# Reshaping an antibody against a fimbrial chaperone

The target is a fimbrial chaperone protein from Glaesserella parasuis, possibly just one domain of it. The binding site spans several strands and their neighboring loops.

Target sequence: MQWLKTAKGVVVDNQTPYFITYQSVKLGNAYLPNSEMVAPFSSKTLILKGKVSGSRVNWEAINDFGGTEKGEAVLR

The binder is an antibody Fv, the paired variable domains of a heavy chain (HC) and a light chain (LC).

Starting design: VH: QVQLQQWGAGLLKPSETLSLTCAVYGGSFSGYAWSWIRQPPGKGLEWIGEILSSGTTFYNPSLKSRVTMSVDTSKNQFSLKVSSVTAADTAVYFCARHKILSLAMAVWGKGTTVTVSS VL: QSVLTQPPSASGTPGQRVSISCSGSSSNIGSLSVWWYQQLPGTAPKLLIFDNDKRPSGVPDRFSGSKSGTSASLAISGLRSEDEADYYCAAPDRSLGMLVFGTGTKVTVL

A model of the two together, with the target as the first chain:
């Protein structure tokens, strides 16, 4: 997974063969207002609500086979 | 600490079916992809495929017609079958796992040597 | 089929720097991340580098990874006798829909 900062949020690059649903994405005080699904091997722009600042994203995701993961990533 | 223990028949005749099992100890079975990788003597690593705890499979296209993987979630086990074996299937077979959002295989079994006689 | 190609061998003396290349294509290294595995004689592979350049806990900082274009590189600085092993790059391939291992490099410490 790769994460890139944008003016209005982040771009997530799904480097897996799986559908990934992000239930939570936070960057400073900005947050993802609704769950977003990212298709295999594709990128998706996630528009965050609030002021986009900082370089560390916190995320929570589920996948199509019932797994749940939480993590952090450092933006480029 | 998560450990993978693997077993199965090590000596086969041509045309038989290879069958290996890998059991997960000290950790969760759900939330991971469960992989099989093989290494012929003196050669490199070959990804055979993976199975998710849901039963969803992804196979190496060059082996897909002969490969079947399965899970037994009640036993925290996953299995590999390779049908119609030949000498080219002689290898050390490893099981491994990775998290869903990472393709990094951080936990490996110790390997099972499988020899197909001529 | 896309194959990740590595030199079959590399060598150095203790304390030297050894670099191992991994050549791929736009369907793998060119657009996706690269992993590196160390395989000591008679053992299972061990994760050495993930996400191009990150080290798992317990991996010494003398191991470093990088990529440029469709190629990746593993560098071992301050080479030690215990670094004598086989090294494999790995990446997903978008066209094959699978994980691919490189051809492997045997590192010898002279």
């Amino acid at each position: 997974m790769q994460w890139l900062k944008t003016a209005k949020g982040v771009v997530v690059d799904n480097q897996t063969p799986y559908f990934i649903t992000y239930q939570s994405v936070k960057l400073g005080n900005a947050y993802l207002p609704n769950s977003e699904m990212v298709a295999p091997f594709s990128s998706k722009t996630l528009i965050l609500k609030g002021k986009v600042s900082g370089s560390r994203v916190n995320w929570e995701a589920i996948n199509d086979f019932g797994g749940t993961e939480k993590g952090e990533a450092v933006l480029r | 600490q998560v450990q993978l223990q693997q077993w199965g028949a090590g000596l086969l005749k041509p045309s038989e079916t290879l069958s290996l099992t890998c059991a997960v100890y000290g950790g969760s079975f759900s939330g991971y992809a469960w992989s099989w990788i093989r290494q012929p003597p003196g050669k490199g690593l070959e990804w055979i495929g993976e199975i998710l705890s849901s039963g969803t499979t992804f196979y190496n296209p060059s082996l897909k017609s002969r490969v079947t993987m399965s899970v037994d979630t009640s036993k925290n086990q996953f299995s590999l079958k390779v049908s119609s074996v030949t000498a080219a299937d002689t290898a050390v077979y490893f099981c491994a796992r990775h998290k869903i959002l990472s393709l990094a295989m951080a936990v490996w079994g110790k390997g099972t040597t499988v020899t197909v006689s001529s | 089929q896309s194959v990740l190609t590595q030199p079959p061998s590399a060598s150095g003396t203790p304390g030297q720097r050894v670099s191992i290349s991994c050549s791929g294509s736009s369907s793998n290294i060119g657009s996706l991340s690269v992993w590196w595995y160390q395989q000591l004689p008679g053992t299972a592979p061990k994760l050495l580098i993930f996400d191009n350049d990150k080290r798992p806990s317990g991996v010494p900082d003398r191991f470093s990874g990088s990529k440029s274009g469709t190629s990746a590189s593993l560098a071992i600085s301050g080479l030690r006798s215990e670094d004598e092993a086989d090294y494999y790059c790995a990446a997903p391939d978008r066209s094959l829909g699978m994980l691919v291992f490189g051809t492997g490099t045997k590192v010898t410490v002279l």

Nothing here is measured in a lab: structures and outcomes alike are computed. Binder residues carry HC or LC, and all others belong to the target. Numbering runs sequentially along each chain, without an antibody numbering scheme. Each variant is built on the running best, initially the starting design.

## HC L101N

Problem: Does HC L101N retain less predicted affinity than the running best?

Solution: Yes, it retains less. HC Leu101, in CDR-H3, nestles against Met1, Ile20, Trp59 and Glu69. With asparagine, the antibody has no reliably predicted placement. A polar amide may suit this largely greasy patch poorly, at least in this background. The swap is dropped.

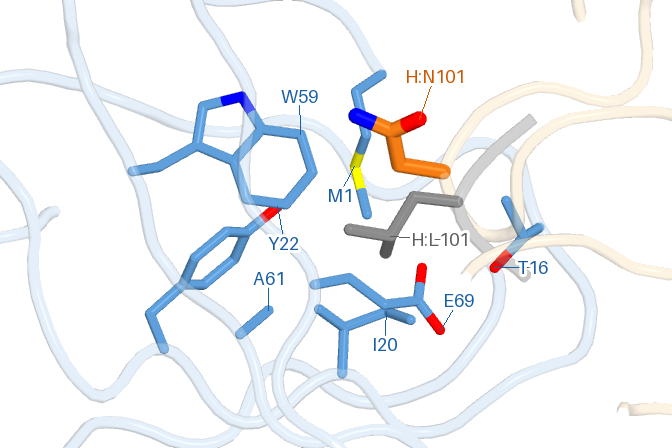
HC L101N near Met1, Ile20, Trp59 and Glu69, with the old side chain gray, the new one orange and target residues blue. These views use one predicted model apiece and draw its polar contacts as dashes; the description keeps to bonds found in a majority of the models.

## HC A33S

Problem: True or false: HC A33S is predicted to bind less tightly than the running best.

Solution: True. HC Ala33, in CDR-H1, only grazes Tyr18, and the serine variant's position on the target is uncertain. A hydroxyl may be costly to bury beside that ring. Alanine stays.

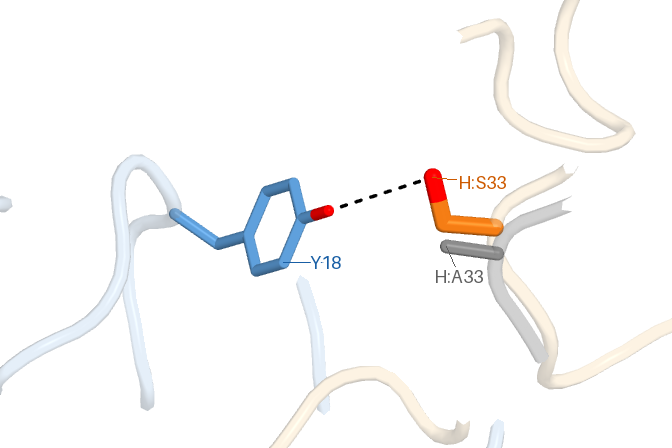
HC A33S beside Tyr18.

## HC L101V

Problem: Is HC L101V a stronger or weaker predicted binder than the running best?

Solution: Neither; it is about equivalent. Valine keeps leucine's hydrophobic contacts and adds a backbone hydrogen bond to Glu69. Other hydrogen bonds form to Asn63 and Glu69, while some packing on Tyr18 and Phe41 disappears. The gains and losses may cancel, and the swap is not kept.

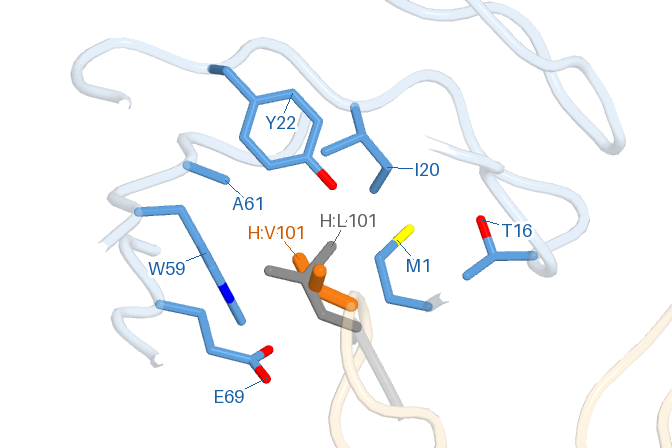
HC L101V among Met1, Ile20, Trp59 and Glu69.

## LC S33H

Problem: Does LC S33H damage the modelled interface?

Solution: No, predicted binding benefits. LC Ser33, in CDR-L1, hydrogen-bonds to Gln2 and Gln15. Histidine gives up the side-chain bond to Gln15, keeps the others and lies against both glutamines. That added surface may help, as may new backbone hydrogen bonds from HC Ser53 and HC Ser54 to Asp64. This becomes the running best.

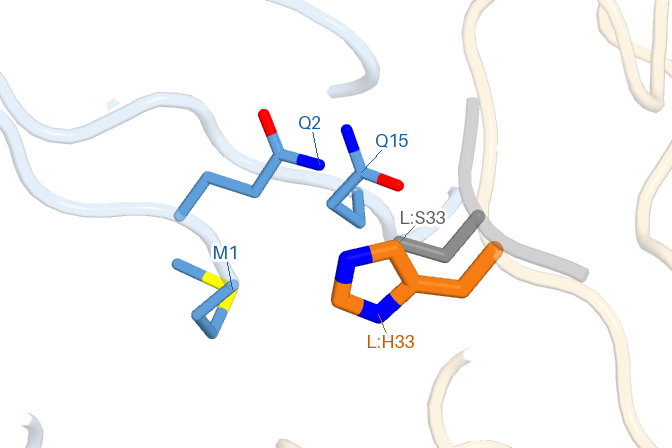
LC S33H with Met1, Gln2 and Gln15.

## HC I100L + HC L101N + LC H33N + LC P92R

Problem: Is HC I100L + HC L101N + LC H33N + LC P92R neutral for predicted binding?

Solution: No, it's beneficial. HC Leu100 keeps isoleucine's contact with Tyr18 and reaches Asn63. HC Asn101 leaves Ile20, rests on Met1 and Trp59, and hydrogen-bonds to Tyr22. Both form backbone hydrogen bonds to Glu69. LC Asn33 preserves histidine's hydrogen bonds, and LC Arg92, in CDR-L3, meets Pro17 where proline met Phe41.

HC L101N hurt on its own, so context may change its effect, or the other swaps may outweigh it. All four carry forward, with no way to divide the credit.

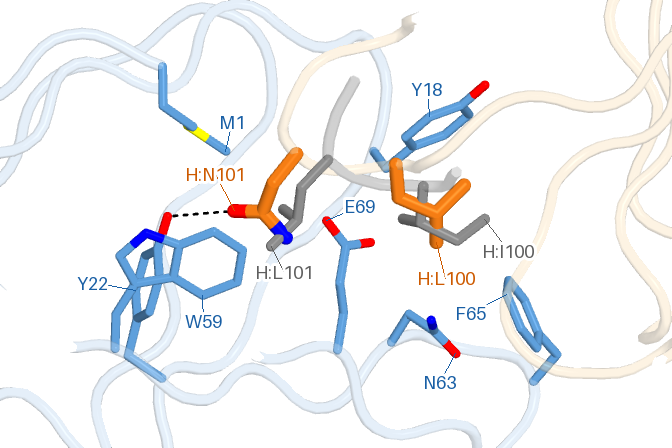
HC I100L + HC L101N near Tyr18, Tyr22, Trp59 and Glu69.

## HC E50D + HC L100K + HC L103G + LC S31N

Problem: Does HC E50D + HC L100K + HC L103G + LC S31N retain less predicted affinity than the running best?

Solution: Yes, far less. Beforehand, HC Glu50 and HC Leu100 engage Tyr18, HC Leu103 touches Thr16, and LC Ser31 makes a backbone hydrogen bond to Gln15. Afterward, no convincing complex emerges, so contacts cannot identify a culprit. The set is discarded.

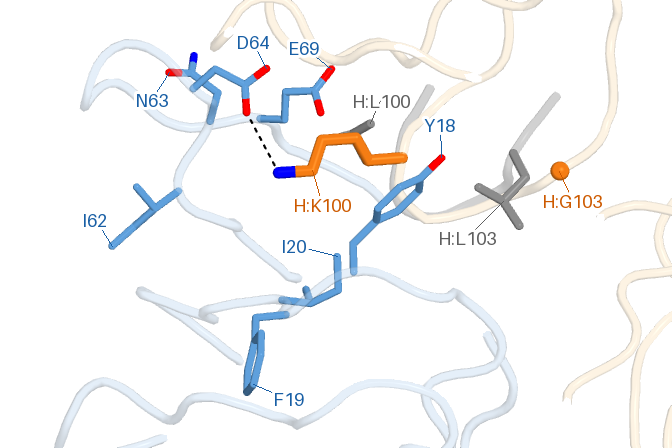
HC L100K + HC L103G with Tyr18, Ile20, Asn63 and Glu69.

## LC L32Y

Problem: True or false: LC L32Y is expected to bind less tightly than the running best.

Solution: True, by a wide margin. LC Leu32, in CDR-L1, fits against Gln15 and Phe41, while the tyrosine variant cannot be placed with confidence. Its larger, rigid ring may not fit there. Leucine stays.

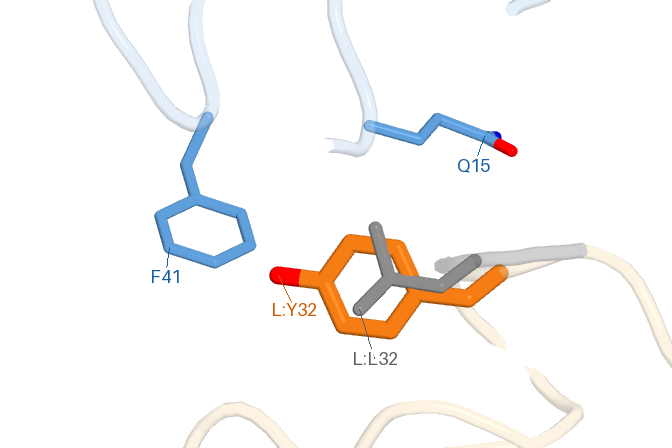
LC L32Y beside Gln15 and Phe41.

## HC A33V + LC G97R

Problem: Which better describes HC A33V + LC G97R: a stronger predicted binder than the running best, or a weaker one?

Solution: A stronger one. HC Val33 presses against Tyr18, which alanine hardly reached. LC Arg97, in CDR-L3, brushes Pro17 and Phe41, where glycine had no consistent contact. Better hydrophobic filling around Tyr18 is a plausible reason, but neither swap is tested alone. Both are kept.

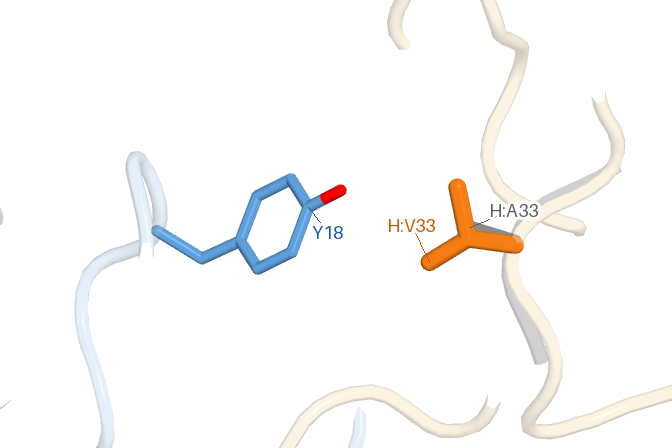
HC A33V beside Tyr18.

## HC E50D

Problem: Does HC E50D harm the modelled interface?

Solution: Yes, predicted binding suffers badly. HC Glu50, in CDR-H2, both hydrogen-bonds to Tyr18 and lies against it. Aspartate, one methylene shorter, keeps the bond but loses the packing, and some contacts shift elsewhere. Since the charge is unchanged, reach seems to matter. Glutamate stays.

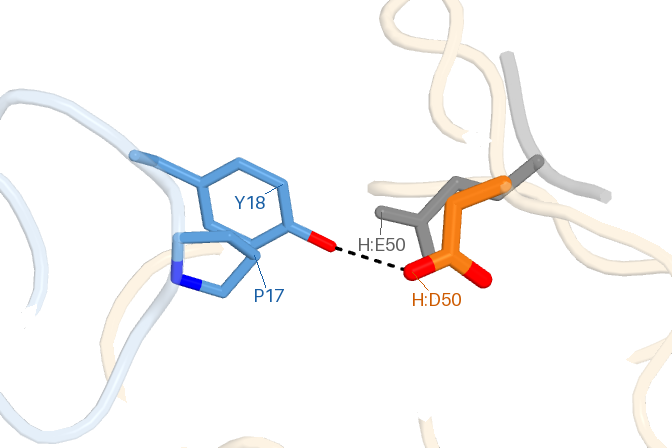
HC E50D with Pro17 and Tyr18.

## HC G31Y

Problem: Is HC G31Y neutral as far as predicted binding goes?

Solution: No, it's detrimental. HC Gly31, in CDR-H1, skims the target, whereas tyrosine covers Ala61, Ile62, Asn63 and Glu69. However, HC Leu100 and HC Asn101 lose their backbone hydrogen bonds to Glu69, so the ring may disrupt more than it adds. The swap is dropped.

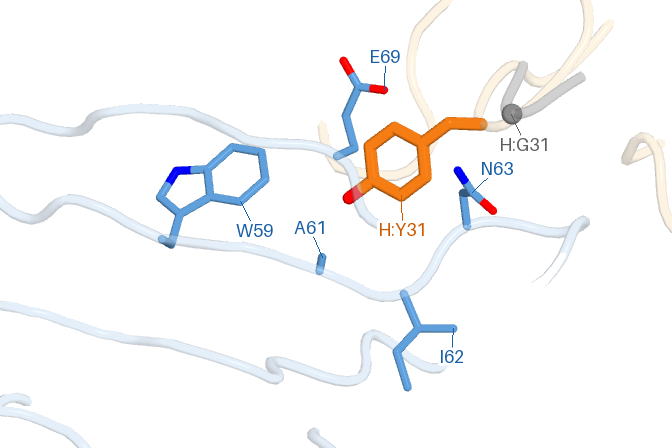
HC G31Y near Ala61, Ile62, Asn63 and Glu69.

## HC S30A + HC S54Q + LC L32G + LC R97S

Problem: Does HC S30A + HC S54Q + LC L32G + LC R97S hold less predicted affinity than the running best?

Solution: Yes, much less. HC Ala30 and HC Gln54 preserve contacts with Phe65 and Asp64, respectively. LC Gly32 loses Phe41 and scarcely reaches Gln15, while LC Ser97 retains only a faint touch on Pro17. Uncovering Phe41 could explain the drop, though no swap is isolated. None is kept.

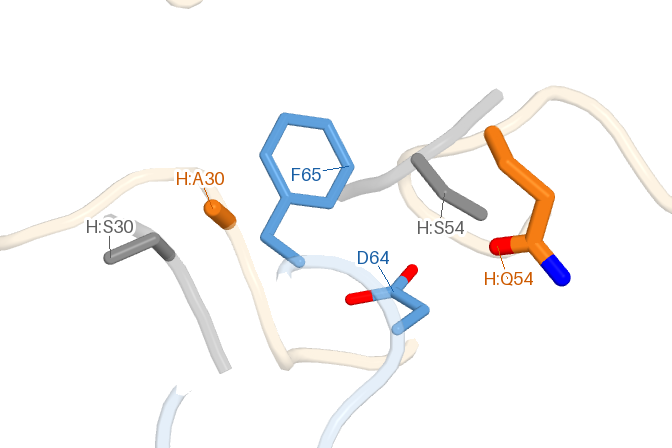
HC S30A + HC S54Q beside Asp64 and Phe65.

## HC H98V

Problem: True or false: HC H98V is predicted to bind less tightly than the running best.

Solution: True, far less tightly. HC His98, in CDR-H3, leans on Tyr18, but valine makes no lasting target contact. Packing on Asp64 and Phe65 also slips, suggesting that histidine helps seat the heavy chain. Histidine stays.

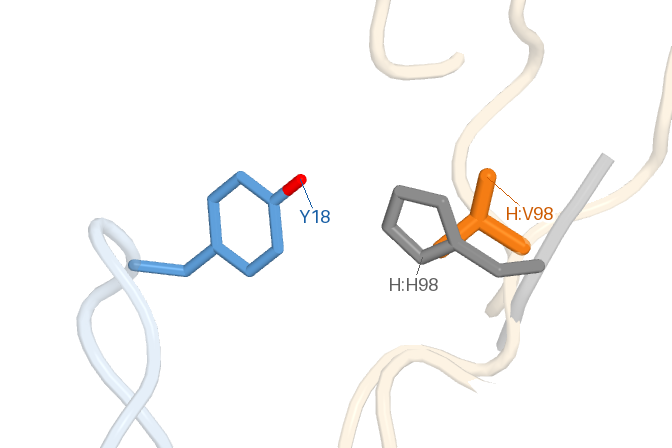
HC H98V beside Tyr18.

## HC G31Y + HC F58I

Problem: Is HC G31Y + HC F58I a stronger or weaker predicted binder than the running best?

Solution: A weaker one. HC Tyr31 rests on Asn63, and HC Ile58, in CDR-H2, keeps phenylalanine's Tyr18 contact while adding Pro17. Yet HC Val33, HC Glu50 and HC His98 stop packing against Tyr18, which may explain the loss. Since HC G31Y also hurts alone, isoleucine's effect is unclear. Both are dropped.

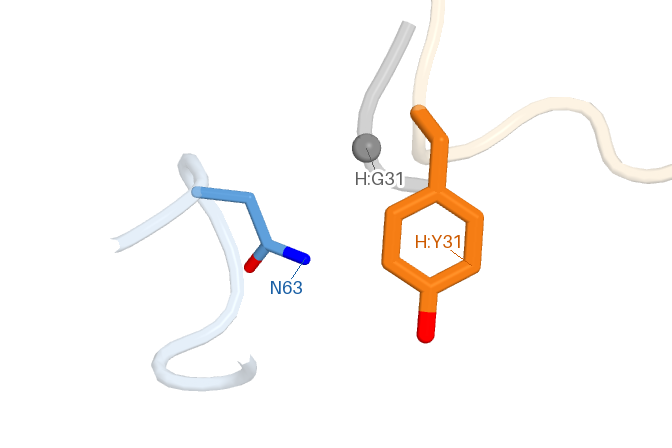
HC G31Y beside Asn63.

## HC L103G

Problem: Would HC L103G damage the modelled interface?

Solution: No, predicted binding improves. Removing this CDR-H3 side chain gives up its contact with Thr16, but HC Phe58 now reaches Pro17, and LC Arg92 hydrogen-bonds to Tyr18. The extra room or flexibility may let that target loop settle in. This becomes the running best.

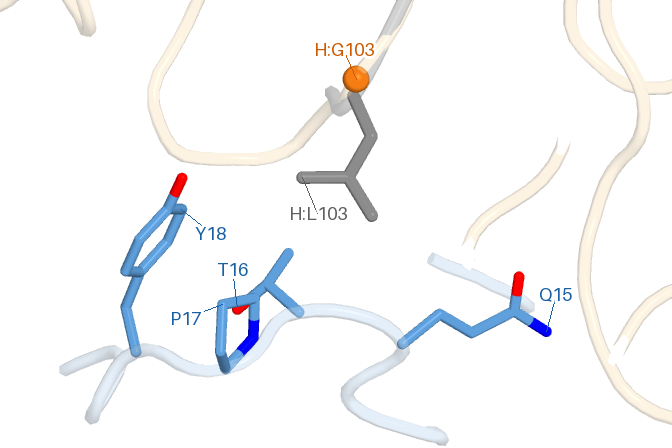
HC L103G with Gln15, Thr16, Pro17 and Tyr18.

## HC G31H

Problem: Is HC G31H a neutral change for predicted binding?

Solution: No, it's detrimental. Where glycine makes only glancing contacts, histidine hydrogen-bonds to Asn63 and touches Gly67. These gains don't explain the result. With tyrosine also unfavorable, the loop may need glycine's small size or backbone freedom. Glycine stays.

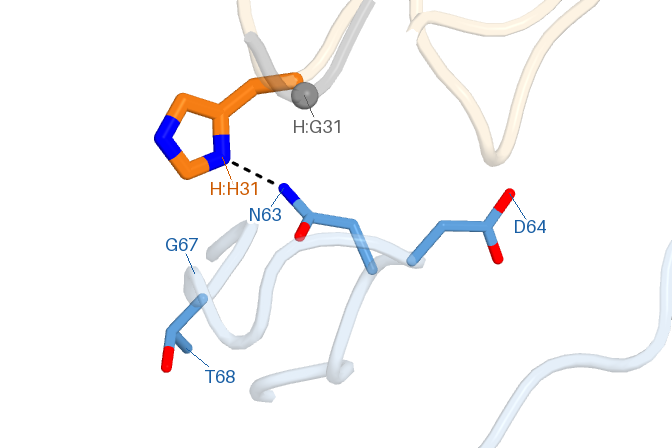
HC G31H near Asn63, Asp64, Gly67 and Thr68.

## HC E50F + HC N101Y

Problem: Does HC E50F + HC N101Y retain less predicted affinity than the running best?

Solution: Yes, far less. HC Glu50 hydrogen-bonds to Tyr18, and HC Asn101 to Tyr22 and Glu69. With aromatic rings at both positions, no dependable arrangement is found. Crowding and lost hydrogen bonds are plausible causes, and either swap could be responsible. Neither is kept.

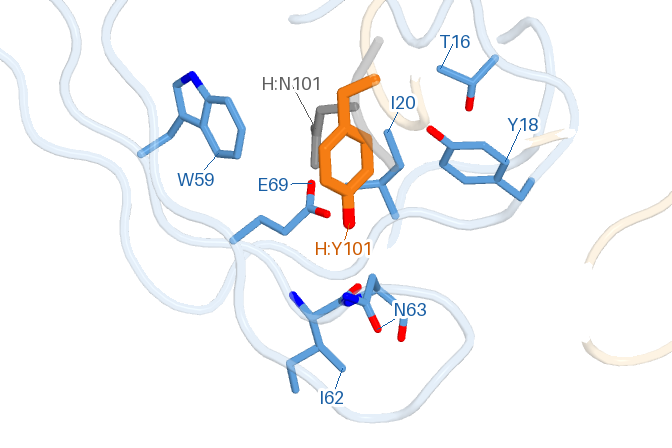
HC N101Y with Tyr18, Ile20, Trp59 and Glu69.

## LC R92T

Problem: True or false: LC R92T is expected to bind less tightly than the running best.

Solution: True, and the loss is large. LC Arg92 lies along Pro17 and hydrogen-bonds to Tyr18, while threonine touches Phe41 instead. HC Phe58 also leaves Pro17, and CDR-H3 loses hydrogen bonds to Tyr22 and Glu69. Arginine's reach may help align both chains on the target, and it stays.

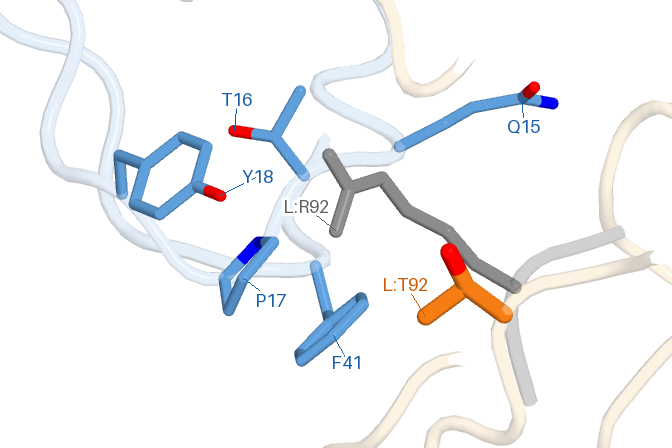
LC R92T near Pro17, Tyr18 and Phe41.

## The final design

The overall best is the HC L103G variant. Relative to the start, it carries HC A33V + HC I100L + HC L101N + HC L103G + LC S33N + LC P92R + LC G97R. Its predicted binding is far better, though confidence in the modelled interface is moderate.

Final sequence: VH: QVQLQQWGAGLLKPSETLSLTCAVYGGSFSGYVWSWIRQPPGKGLEWIGEILSSGTTFYNPSLKSRVTMSVDTSKNQFSLKVSSVTAADTAVYFCARHKLNSGAMAVWGKGTTVTVSS VL: QSVLTQPPSASGTPGQRVSISCSGSSSNIGSLNVWWYQQLPGTAPKLLIFDNDKRPSGVPDRFSGSKSGTSASLAISGLRSEDEADYYCAARDRSLRMLVFGTGTKVTVL

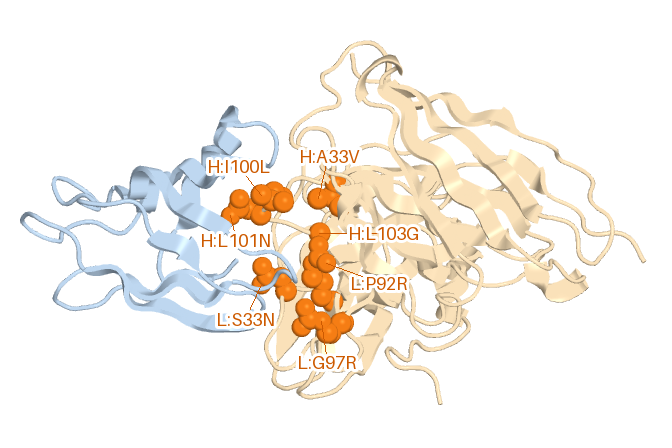
The final complex, with the target pale blue, the binder pale orange and side chains that differ from the start as orange spheres.

## What this target wants

The predictions favor a close fit around Tyr18: a long acidic side chain at HC Glu50, a ring at HC His98, and a long hydrogen-bond donor at LC Arg92. Hydrophobic HC Val33, HC Leu52, HC Phe58 and HC Leu100 complete the enclosure, though their individual contributions are untested.

Nearby, the favored design uses aliphatic LC Leu32 against Gln15 and Phe41, and polar LC Asn33 to bond with Gln2. HC Asn101 bonds to Tyr22 and Glu69, but asparagine appears in an improved design only alongside other swaps.

The predictions also favor leaving room, at HC Gly31 and HC Gly103. They argue against putting rings in place of HC Gly31, serine at HC position 33 or tyrosine at LC position 32, and against shortening HC Glu50, HC His98 or LC Arg92.